# Editing a minibinder against a Streptomyces DUF3152 domain-containing protein

Target sequence: MAGGPTDFRVRLATPATVDKFCAEGGLDTGGKVNCSVNHNVMINLRRWVQAPEFYPKDVVGYRSLIINHEVGHFLGHGHVTCPGEGQPAPAMMQQIKGLLGCVPNVRPYDNDGRLLTGPSVP

Starting binder: NPISDETLRMMRVLASILAFELRRWLRQYIRRAGLESRNIRPALRAYYDPETGEIIVEVRIEERTRNGGRRRFRIPGADEDSRSRPYIFV

Computed backbone of the complex, before any changes:
Amino acid sequence: MAGGPTDFRVRLATPATVDKFCAEGGLDTGGKVNCSVNHNVMINLRRWVQAPEFYPKDVVGYRSLIINHEVGHFLGHGHVTCPGEGQPAPAMMQQIKGLLGCVPNVRPYDNDGRLLTGPSVP
Amino acid sequence: NPISDETLRMMRVLASILAFELRRWLRQYIRRAGLESRNIRPALRAYYDPETGEIIVEVRIEERTRNGGRRRFRIPGADEDSRSRPYIFV
């Protein structure tokens, strides 16, 4: 049966709280990254107030990316990779692993309402 | 560390920003999925929990009926039973 009255929670918490909660789900977050466990999206406050080095000059963009990426997971979308050189990186792409010729992008849809996606990856 | 009034105010601003971003993108998805005509809406409850020091946004997708009733709406494809594996993200 589904849990309580919510579909998911986003919890913005200190690095220590994120590490403790994620460890209960078997994940080692090292004070530096986020996790999702049982529909709890744990966002590390360190990441929320200062973007990681791969996204250093656009904290607002980074916040939008992590939100859209996690909403994508909630909606059943898996990870994808770059659809082609010069294309916008899909929101479901793990952009930290490199853009592979795509340009940085935080939006899940283009101006025509079409989902920005690419080849599926594991 | 004790929570100062300034820190508490900042945390409440962050909660509002998080809720605004979540609502914006969820509404956009609902519109593009063709669910707007069914009066499908994200319902969000955002708060700061001083016991844990967390900002929490609870998200529920609802259908709003003609008589003001509200019922949980299951978005096609969404994982409801926690089959998603735990994962790390940056």
């Amino acid at each position: 049966m589904a849990g309580g009255p919510t579909d998911f929670r986003v919890r913005l918490a200190t690095p220590a709280t994120v590490d403790k909660f994620c460890a209960e789900g078997g994940l080692d977050t090292g004070g530096k990254v986020n996790c999702s466990v049982n529909h709890n999206v744990m966002i590390n406050l360190r990441r929320w107030v200062q973007a990681p080095e791969f996204y250093p000059k656009d904290v607002v963009g980074y916040r939008s990316l992590i939100i859209n990426h996690e909403v994508g997971h909630f909606l059943g979308h898996g990870h994808v990779t770059c659809p082609g050189e010069g294309q916008p990186a899909p929101a479901m792409m793990q952009q930290i692993k490199g853009l592979l010729g795509c340009v940085p992008n935080v939006r899940p849809y283009d101006n025509d309402g079409r989902l920005l996606t690419g080849p599926s990856v594991p | 560390n004790p929570i100062s009034d300034e820190t508490l105010r900042m945390m409440r601003v962050l909660a509002s920003i998080l809720a605004f971003e979540l609502r914006r993108w969820l509404r956009q998805y609902i519109r593009r999925a063709g669910l707007e005509s069914r009066n499908i809406r994200p319902a969000l409850r955002a708060y700061y929990d001083p016991e844990t020091g967390e900002i929490i946004v609870e998200v529920r997708i609802e259908e709003r009926t003609r008589n003001g009733g509200r019922r949980r709406f299951r978005i096609p494809g969404a994982d409801e039973d926690s089959r998603s594996r735990p994962y790390i993200f940056v």

All structures and binding changes described here are computational predictions, untested by experiment.

## Round 1: L18F/R60L/F89D

L18F/R60L/F89D is predicted to disfavor binding. In the binder's first helix, Phe18 adds a contact with target Ile43, while Leu60 in strand 2 meets target Thr6. Asp89 in strand 4 hydrogen-bonds to target His69, His73 and His79 but sits near target Glu70, which binder Tyr87 releases. Charge repulsion may outweigh the new bonds.

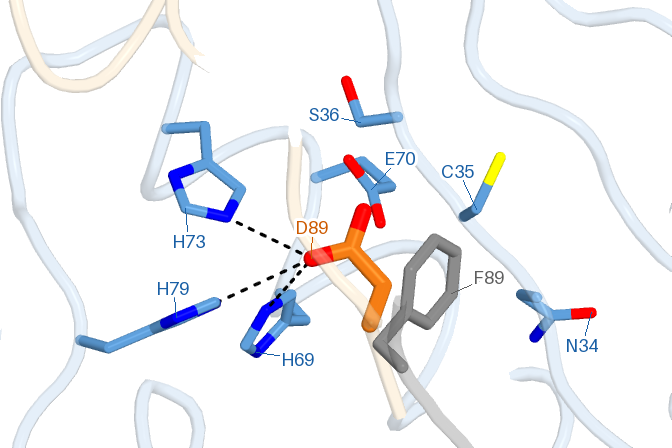
F89D near target His69, Glu70, His73 and His79, with the old side chain gray, the new one orange and target residues blue. The close-ups each come from a single predicted structure, whose polar contacts are dashed; a bond that most other predictions lack is treated as absent in the text.

## Round 2: Y29W/E54I/E58P

Once Y29W/E54I/E58P is introduced, the binder is expected to bind more weakly. Helical Trp29 keeps target Leu75 but loses target Tyr109. In strand 2, Ile54 and Pro58 remove the salt bridges to target Arg11 and Arg9, respectively. Proline also suits a strand poorly, so several causes are plausible.

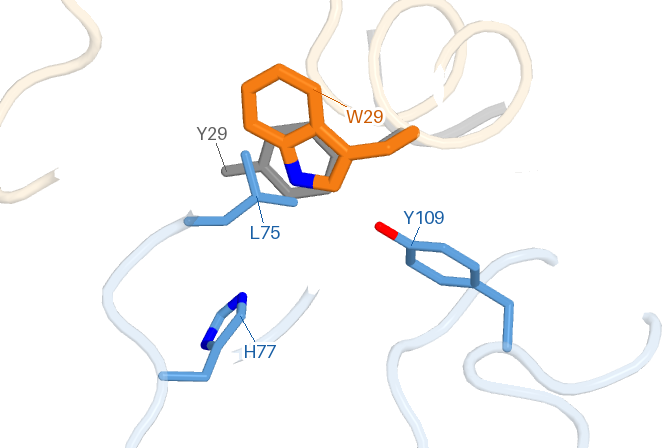
Y29W beside target Leu75, His77 and Tyr109.

## Round 3: E54K/A78L/V90A

For mutant E54K/A78L/V90A, predicted binding is greatly diminished. Lys54 replaces the salt bridge to target Arg11 with a likely repulsion. Loop residue 78 shifts from target Phe74 to Leu75, and the smaller C-terminal Ala90 gives up target Val33, Pro52 and Phe54.

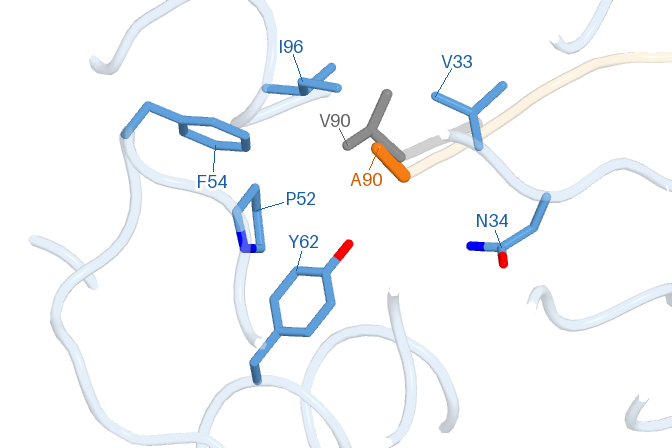
V90A with target Val33, Pro52, Phe54 and Ile96.

## Round 4: R32Q/R60M/D79S

For R32Q/R60M/D79S, the computed verdict is neutral, and the template stays unchanged. Helical Gln32 rests against target Tyr109 as arginine did. Positions 60 and 79 only graze the target before and after, so their charges appear dispensable.

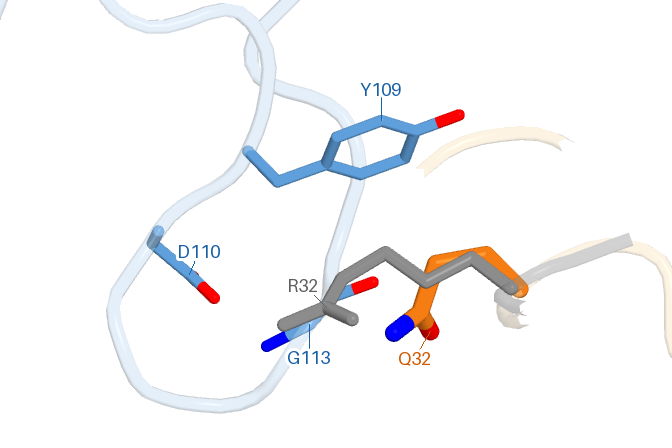
R32Q near target Tyr109, Asp110 and Gly113.

## Round 5: R60P/P76I/A78I

The modelled interaction of R60P/P76I/A78I loses much of the template's strength. In the loop, Ile76 finds no lasting partner and Ile78 still touches target Phe74. Binder Val59 and Ile61 both lose backbone hydrogen bonds to target Asp7, suggesting that the adjacent Pro60 distorts the strand.

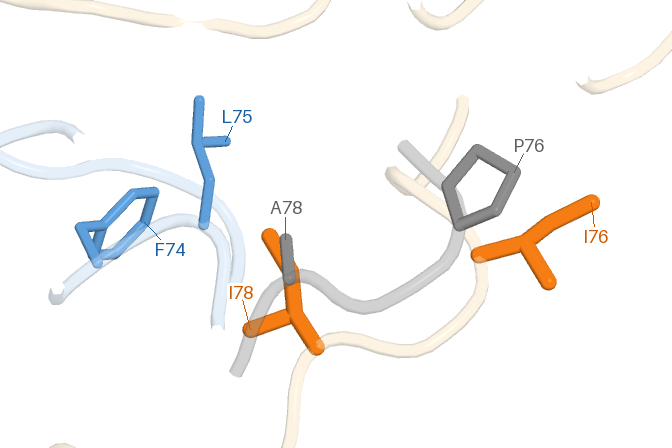
A78I and P76I beside target Phe74 and Leu75.

## Round 6: I55V/I88L/V90Q

I55V/I88L/V90Q has a neutral influence on predicted binding and is not retained. Val55 preserves the strand pairing with target Leu12, and Leu88 in strand 4 keeps target Leu27 while exchanging Val33 for Thr29. Gln90 maintains most of valine's contacts, consistent with the small net effect.

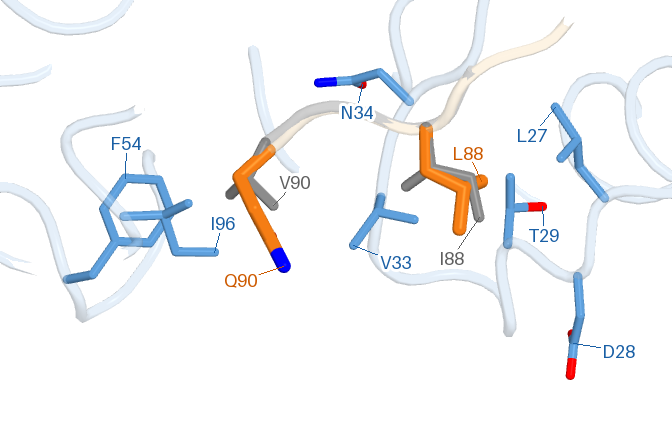
V90Q and I88L among target Leu27, Thr29, Val33, Phe54 and Ile96.

## Round 7: L18F/G77I/A78S

With L18F/G77I/A78S, the design becomes a weaker predicted binder. Phe18 again reaches target Ile43 in addition to Val10 and Trp48. Ile77 remains peripheral, and Ser78 loses target Phe74. That loss, or replacing a flexible loop glycine, may be responsible.

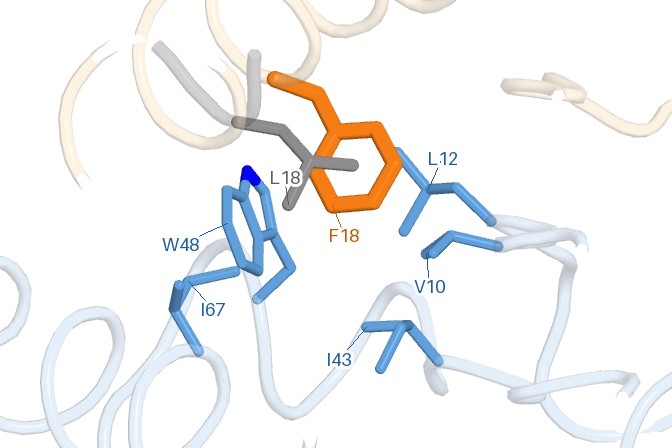
L18F among target Val10, Ile43 and Trp48.

## Round 8: E54D/E58A/P76K

In mutant E54D/E58A/P76K, computed binding is preserved, and the template stands. The shorter Asp54 still forms the salt bridge with target Arg11, and Lys76 has no stable partner. Ala58 gives up the bridge to target Arg9, which therefore seems expendable.

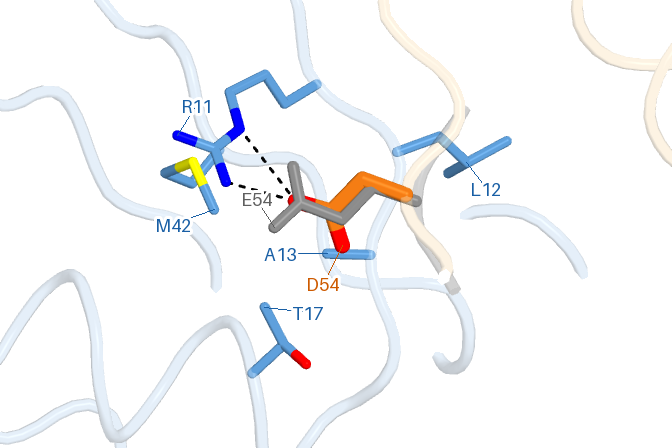
E54D near target Arg11, Ala13 and Thr17.

## Round 9: R60E/D79E/E80Q

The predicted verdict on R60E/D79E/E80Q is neutral, so these edits are not kept. Position 60 stays marginal despite its reversed charge. In the loop, Glu79 gains a backbone bond to target Phe74, and Gln80 hydrogen-bonds to target Asp7. Lost contacts, including binder Ile75 with target Leu75, may offset these gains.

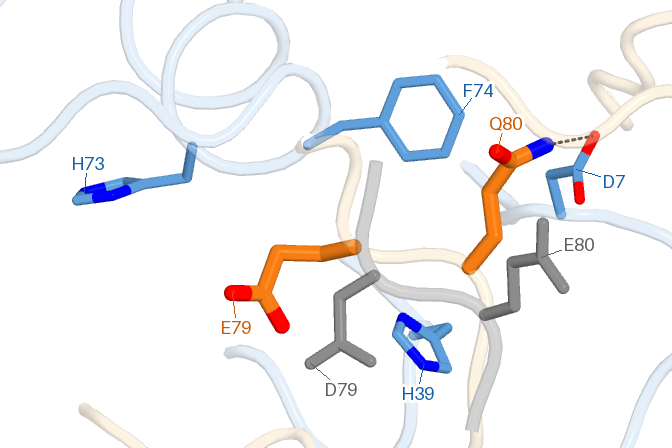
D79E and E80Q near target Asp7, His39 and Phe74.

## Round 10: E54F/P86I/I88L

The E54F/P86I/I88L variant falls far below the template in predicted strength. It cannot be placed reliably on the target, so its contacts are unknown. Leu88 was tolerated in round 6, which casts suspicion on removing the acid facing target Arg11 or the loop proline against target Leu27.

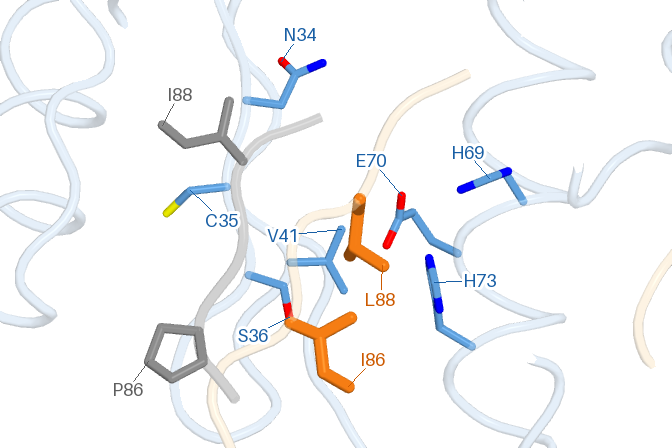
I88L and P86I, laid onto the template's pose, with target Asn34, Ser36, Glu70 and His73.

## Round 11: W25H/S84R/F89G

W25H/S84R/F89G is predicted to favor binding, and this variant becomes the template. Helical His25 keeps tryptophan's contacts with target Ile67 and Asn68 and adds a hydrogen bond to the latter. Loop residue Arg84 makes no persistent contact. Gly89 sheds the ring contacts but retains its backbone pairing with target Asn34, while binder Val90 now reaches target His69. Removing bulk may let the tail settle, although no edit is tested alone.

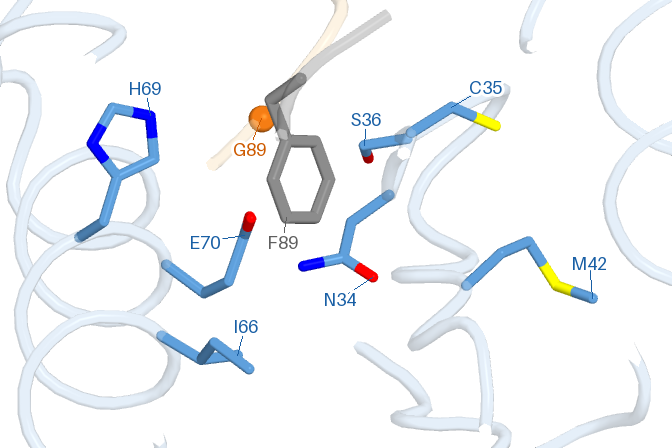
F89G near target Asn34, Cys35, His69 and Glu70.

## Round 12: L26P/R32D/E58M

Once L26P/R32D/E58M is introduced, expected binding weakens. Pro26 loses target Val71 and Phe74, and Asp32 loses target Tyr109, while Met58 lies against target Thr6 and Arg9. Binder Leu18, Leu22 and His25 also shed contacts, as might follow from proline disturbing their helix.

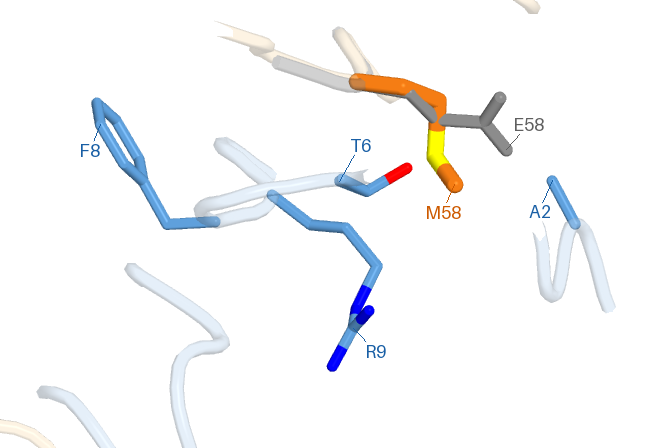
E58M beside target Thr6, Phe8 and Arg9.

## Round 13: S82T/I88V/G89H

Mutant S82T/I88V/G89H shows diminished binding in the model. Loop residue Thr82 gains a backbone bond to target His39, and Val88 loses one to target His79. His89 hydrogen-bonds to target His69, Glu70 and His73, but binder Tyr87 releases Glu70, as in round 1. A polar side chain at 89 may compete with that tyrosine.

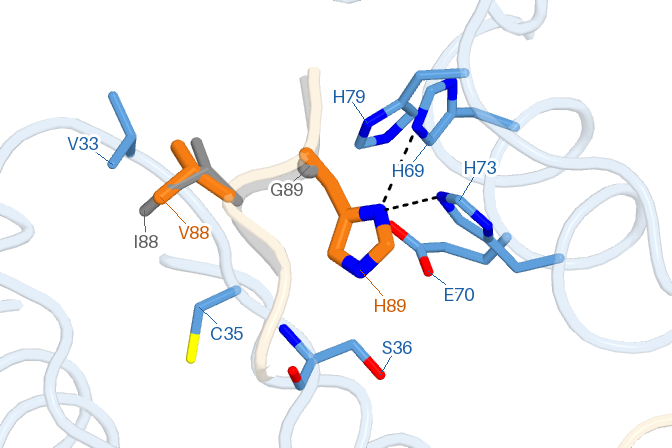
G89H and I88V near target Val33, His69, Glu70, His73 and His79.

## Round 14: E54D/I55E/D79V

For E54D/I55E/D79V, the computed verdict is favorable, and all three edits enter the template. Asp54 keeps the salt bridge to target Arg11, while Glu55 and Val79 keep their backbone bonds to target Leu12 and Phe74, respectively. Elsewhere, binder Ile3 gains target Thr14, and binder Met11 gains target Ala13 and Leu45. The edited residues' own contacts do not explain the improvement.

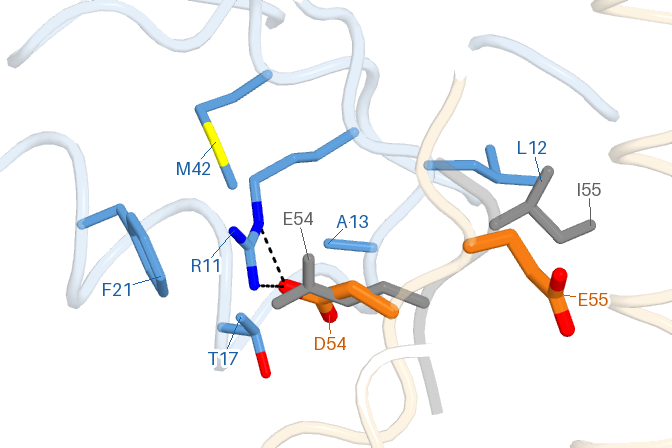
E54D and I55E beside target Arg11, Leu12 and Ala13.

## Round 15: A15L/L22F/V90E

The predicted interaction of A15L/L22F/V90E is much weaker than the template's. In the helix, Leu15 only brushes target Leu12, while Phe22 adds target Val10 and Val71 as binder Leu26 loses target Phe8. Glu90 makes new hydrogen bonds but places a charge beside target Leu65 and Ile96. Crowding and the cost of burying an acid are both possible explanations.

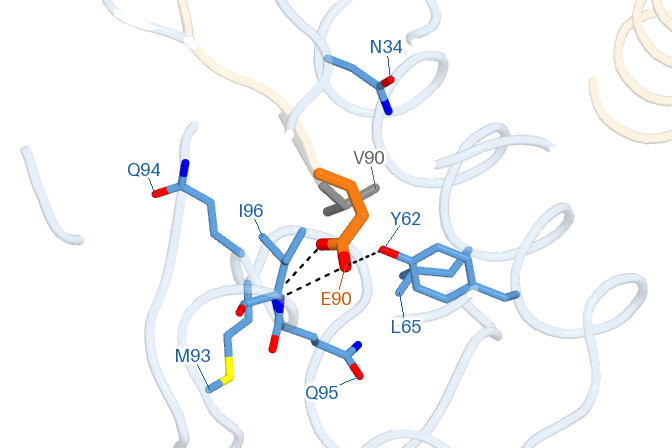
V90E among target Asn34, Tyr62, Leu65, Gln95 and Ile96.

## Round 16: L18I/R84M/P86Q

L18I/R84M/P86Q disfavors binding in the prediction. Ile18 adds target Leu12 and Ile43, but binder His25 loses target Ser64 and Ile67, suggesting altered helix packing. Met84 trades a hydrogen bond with the target Asp7 backbone for contact with target His73. Gln86 adds target Val37 but lacks proline's rigidity.

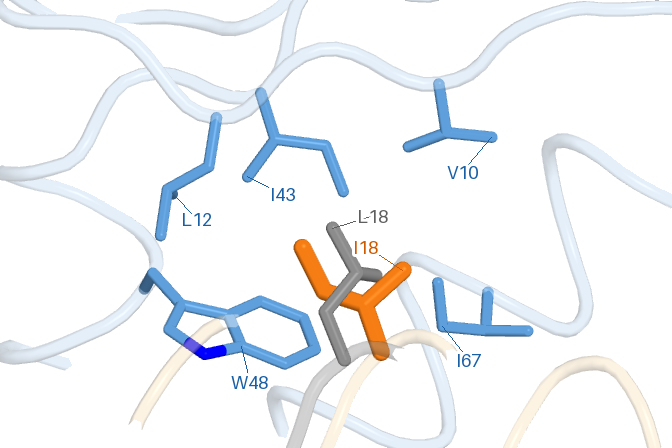
L18I among target Val10, Leu12, Ile43 and Trp48.

## Round 17: L14F/E55A/P86L

With L14F/E55A/P86L, the design is expected to be a weaker binder. Helical Phe14 reaches target Leu12 and Leu45 but loses the backbone bond to target Trp48. Ala55 preserves the strand pairing, and Leu86 adds target Gly25 and Val37. Binder Ile3, Met11 and His25 lose contacts, possibly because the larger ring nudges the helix.

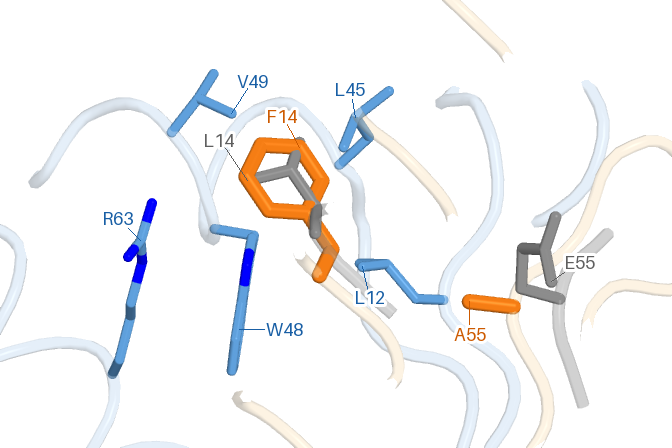
L14F and E55A near target Leu12, Leu45, Trp48 and Val49.

## Round 18: E21P/R60I/I61Y

In mutant E21P/R60I/I61Y, predicted binding is sharply diminished. The pose shifts, perhaps because Pro21, though peripheral to the interface, interrupts the helix. In strand 2, Ile60 loses target Met1, and Tyr61 keeps target Phe74 but loses the backbone bond to target Asp7.

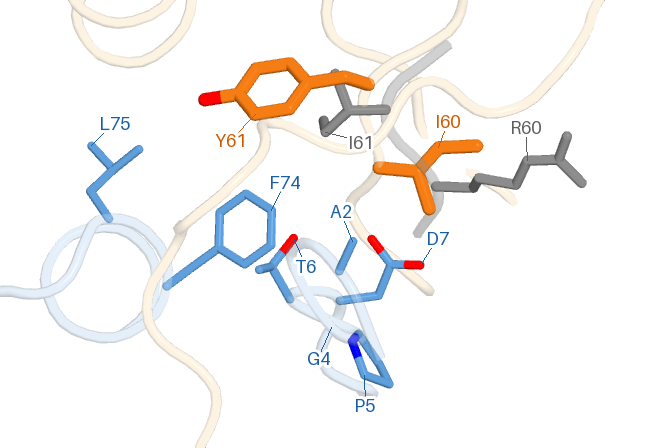
I61Y and R60I near target Thr6, Asp7 and Phe74.

## Round 19: D54I/P86R/V90Q

The modelled verdict on D54I/P86R/V90Q is unfavorable. Arg86 hydrogen-bonds to the target Gly25 backbone, and Gln90 to target His69 and nearby backbone. However, Ile54 cannot form a salt bridge with target Arg11, and binder Asp49 loses its bridge to the same residue, which may outweigh the additions.

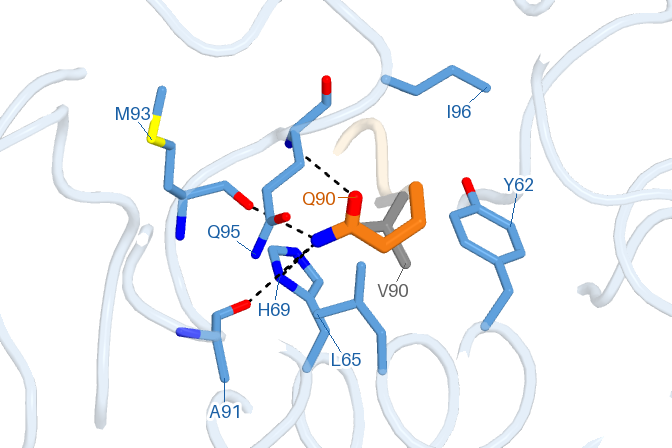
V90Q among target Leu65, His69, Ala91, Met93 and Gln95.

## Final design

The best design comes from round 14, carries W25H/E54D/I55E/D79V/S84R/F89G, and is predicted to bind far better than the starting binder.

Final sequence: NPISDETLRMMRVLASILAFELRRHLRQYIRRAGLESRNIRPALRAYYDPETGDEIVEVRIEERTRNGGRRRFRIPGAVEDSRRRPYIGV

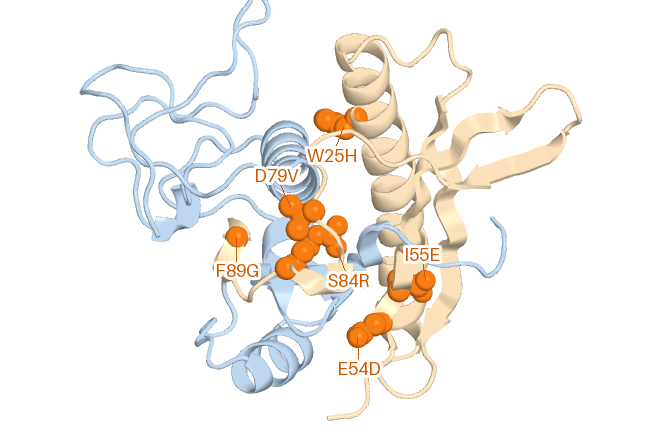
The whole final complex, with the target pale blue, the binder pale orange and side chains that differ from the start as orange spheres.

## What the target wants from a binder

The predictions favor an intact binder strand at positions 55–61, hydrogen-bonded through its backbone to target Asp7, Phe8, Val10 and Leu12. Side chains at 55, 58 and 60 tolerate some change, but binder position 54 appears to need Asp or Glu opposite target Arg11.

Along the binder helix, the favored pattern is leucine at 14, 18, 22 and 26, covering target Phe8, Val10, Trp48, Ile67 and Val71. His25 and Tyr29 extend this face toward target Ser64, Asn68 and Tyr109.

In the binder's loop and tail, the models favor Ala78 against target Phe74, Pro86 and an aliphatic residue at 88 against target Leu27, and Tyr87 bonded to target Glu70. Gly89 pairs with target Asn34, leaving Val90 to meet target Leu65, Ile66 and His69.

The predictions argue against proline within the helix or strand 2, phenylalanine in place of the helical leucines, and Asp or His at 89 or Glu at 90. Since every edit is tested in combination, these preferences are inferences, but extra contacts alone repeatedly fail to improve predicted binding.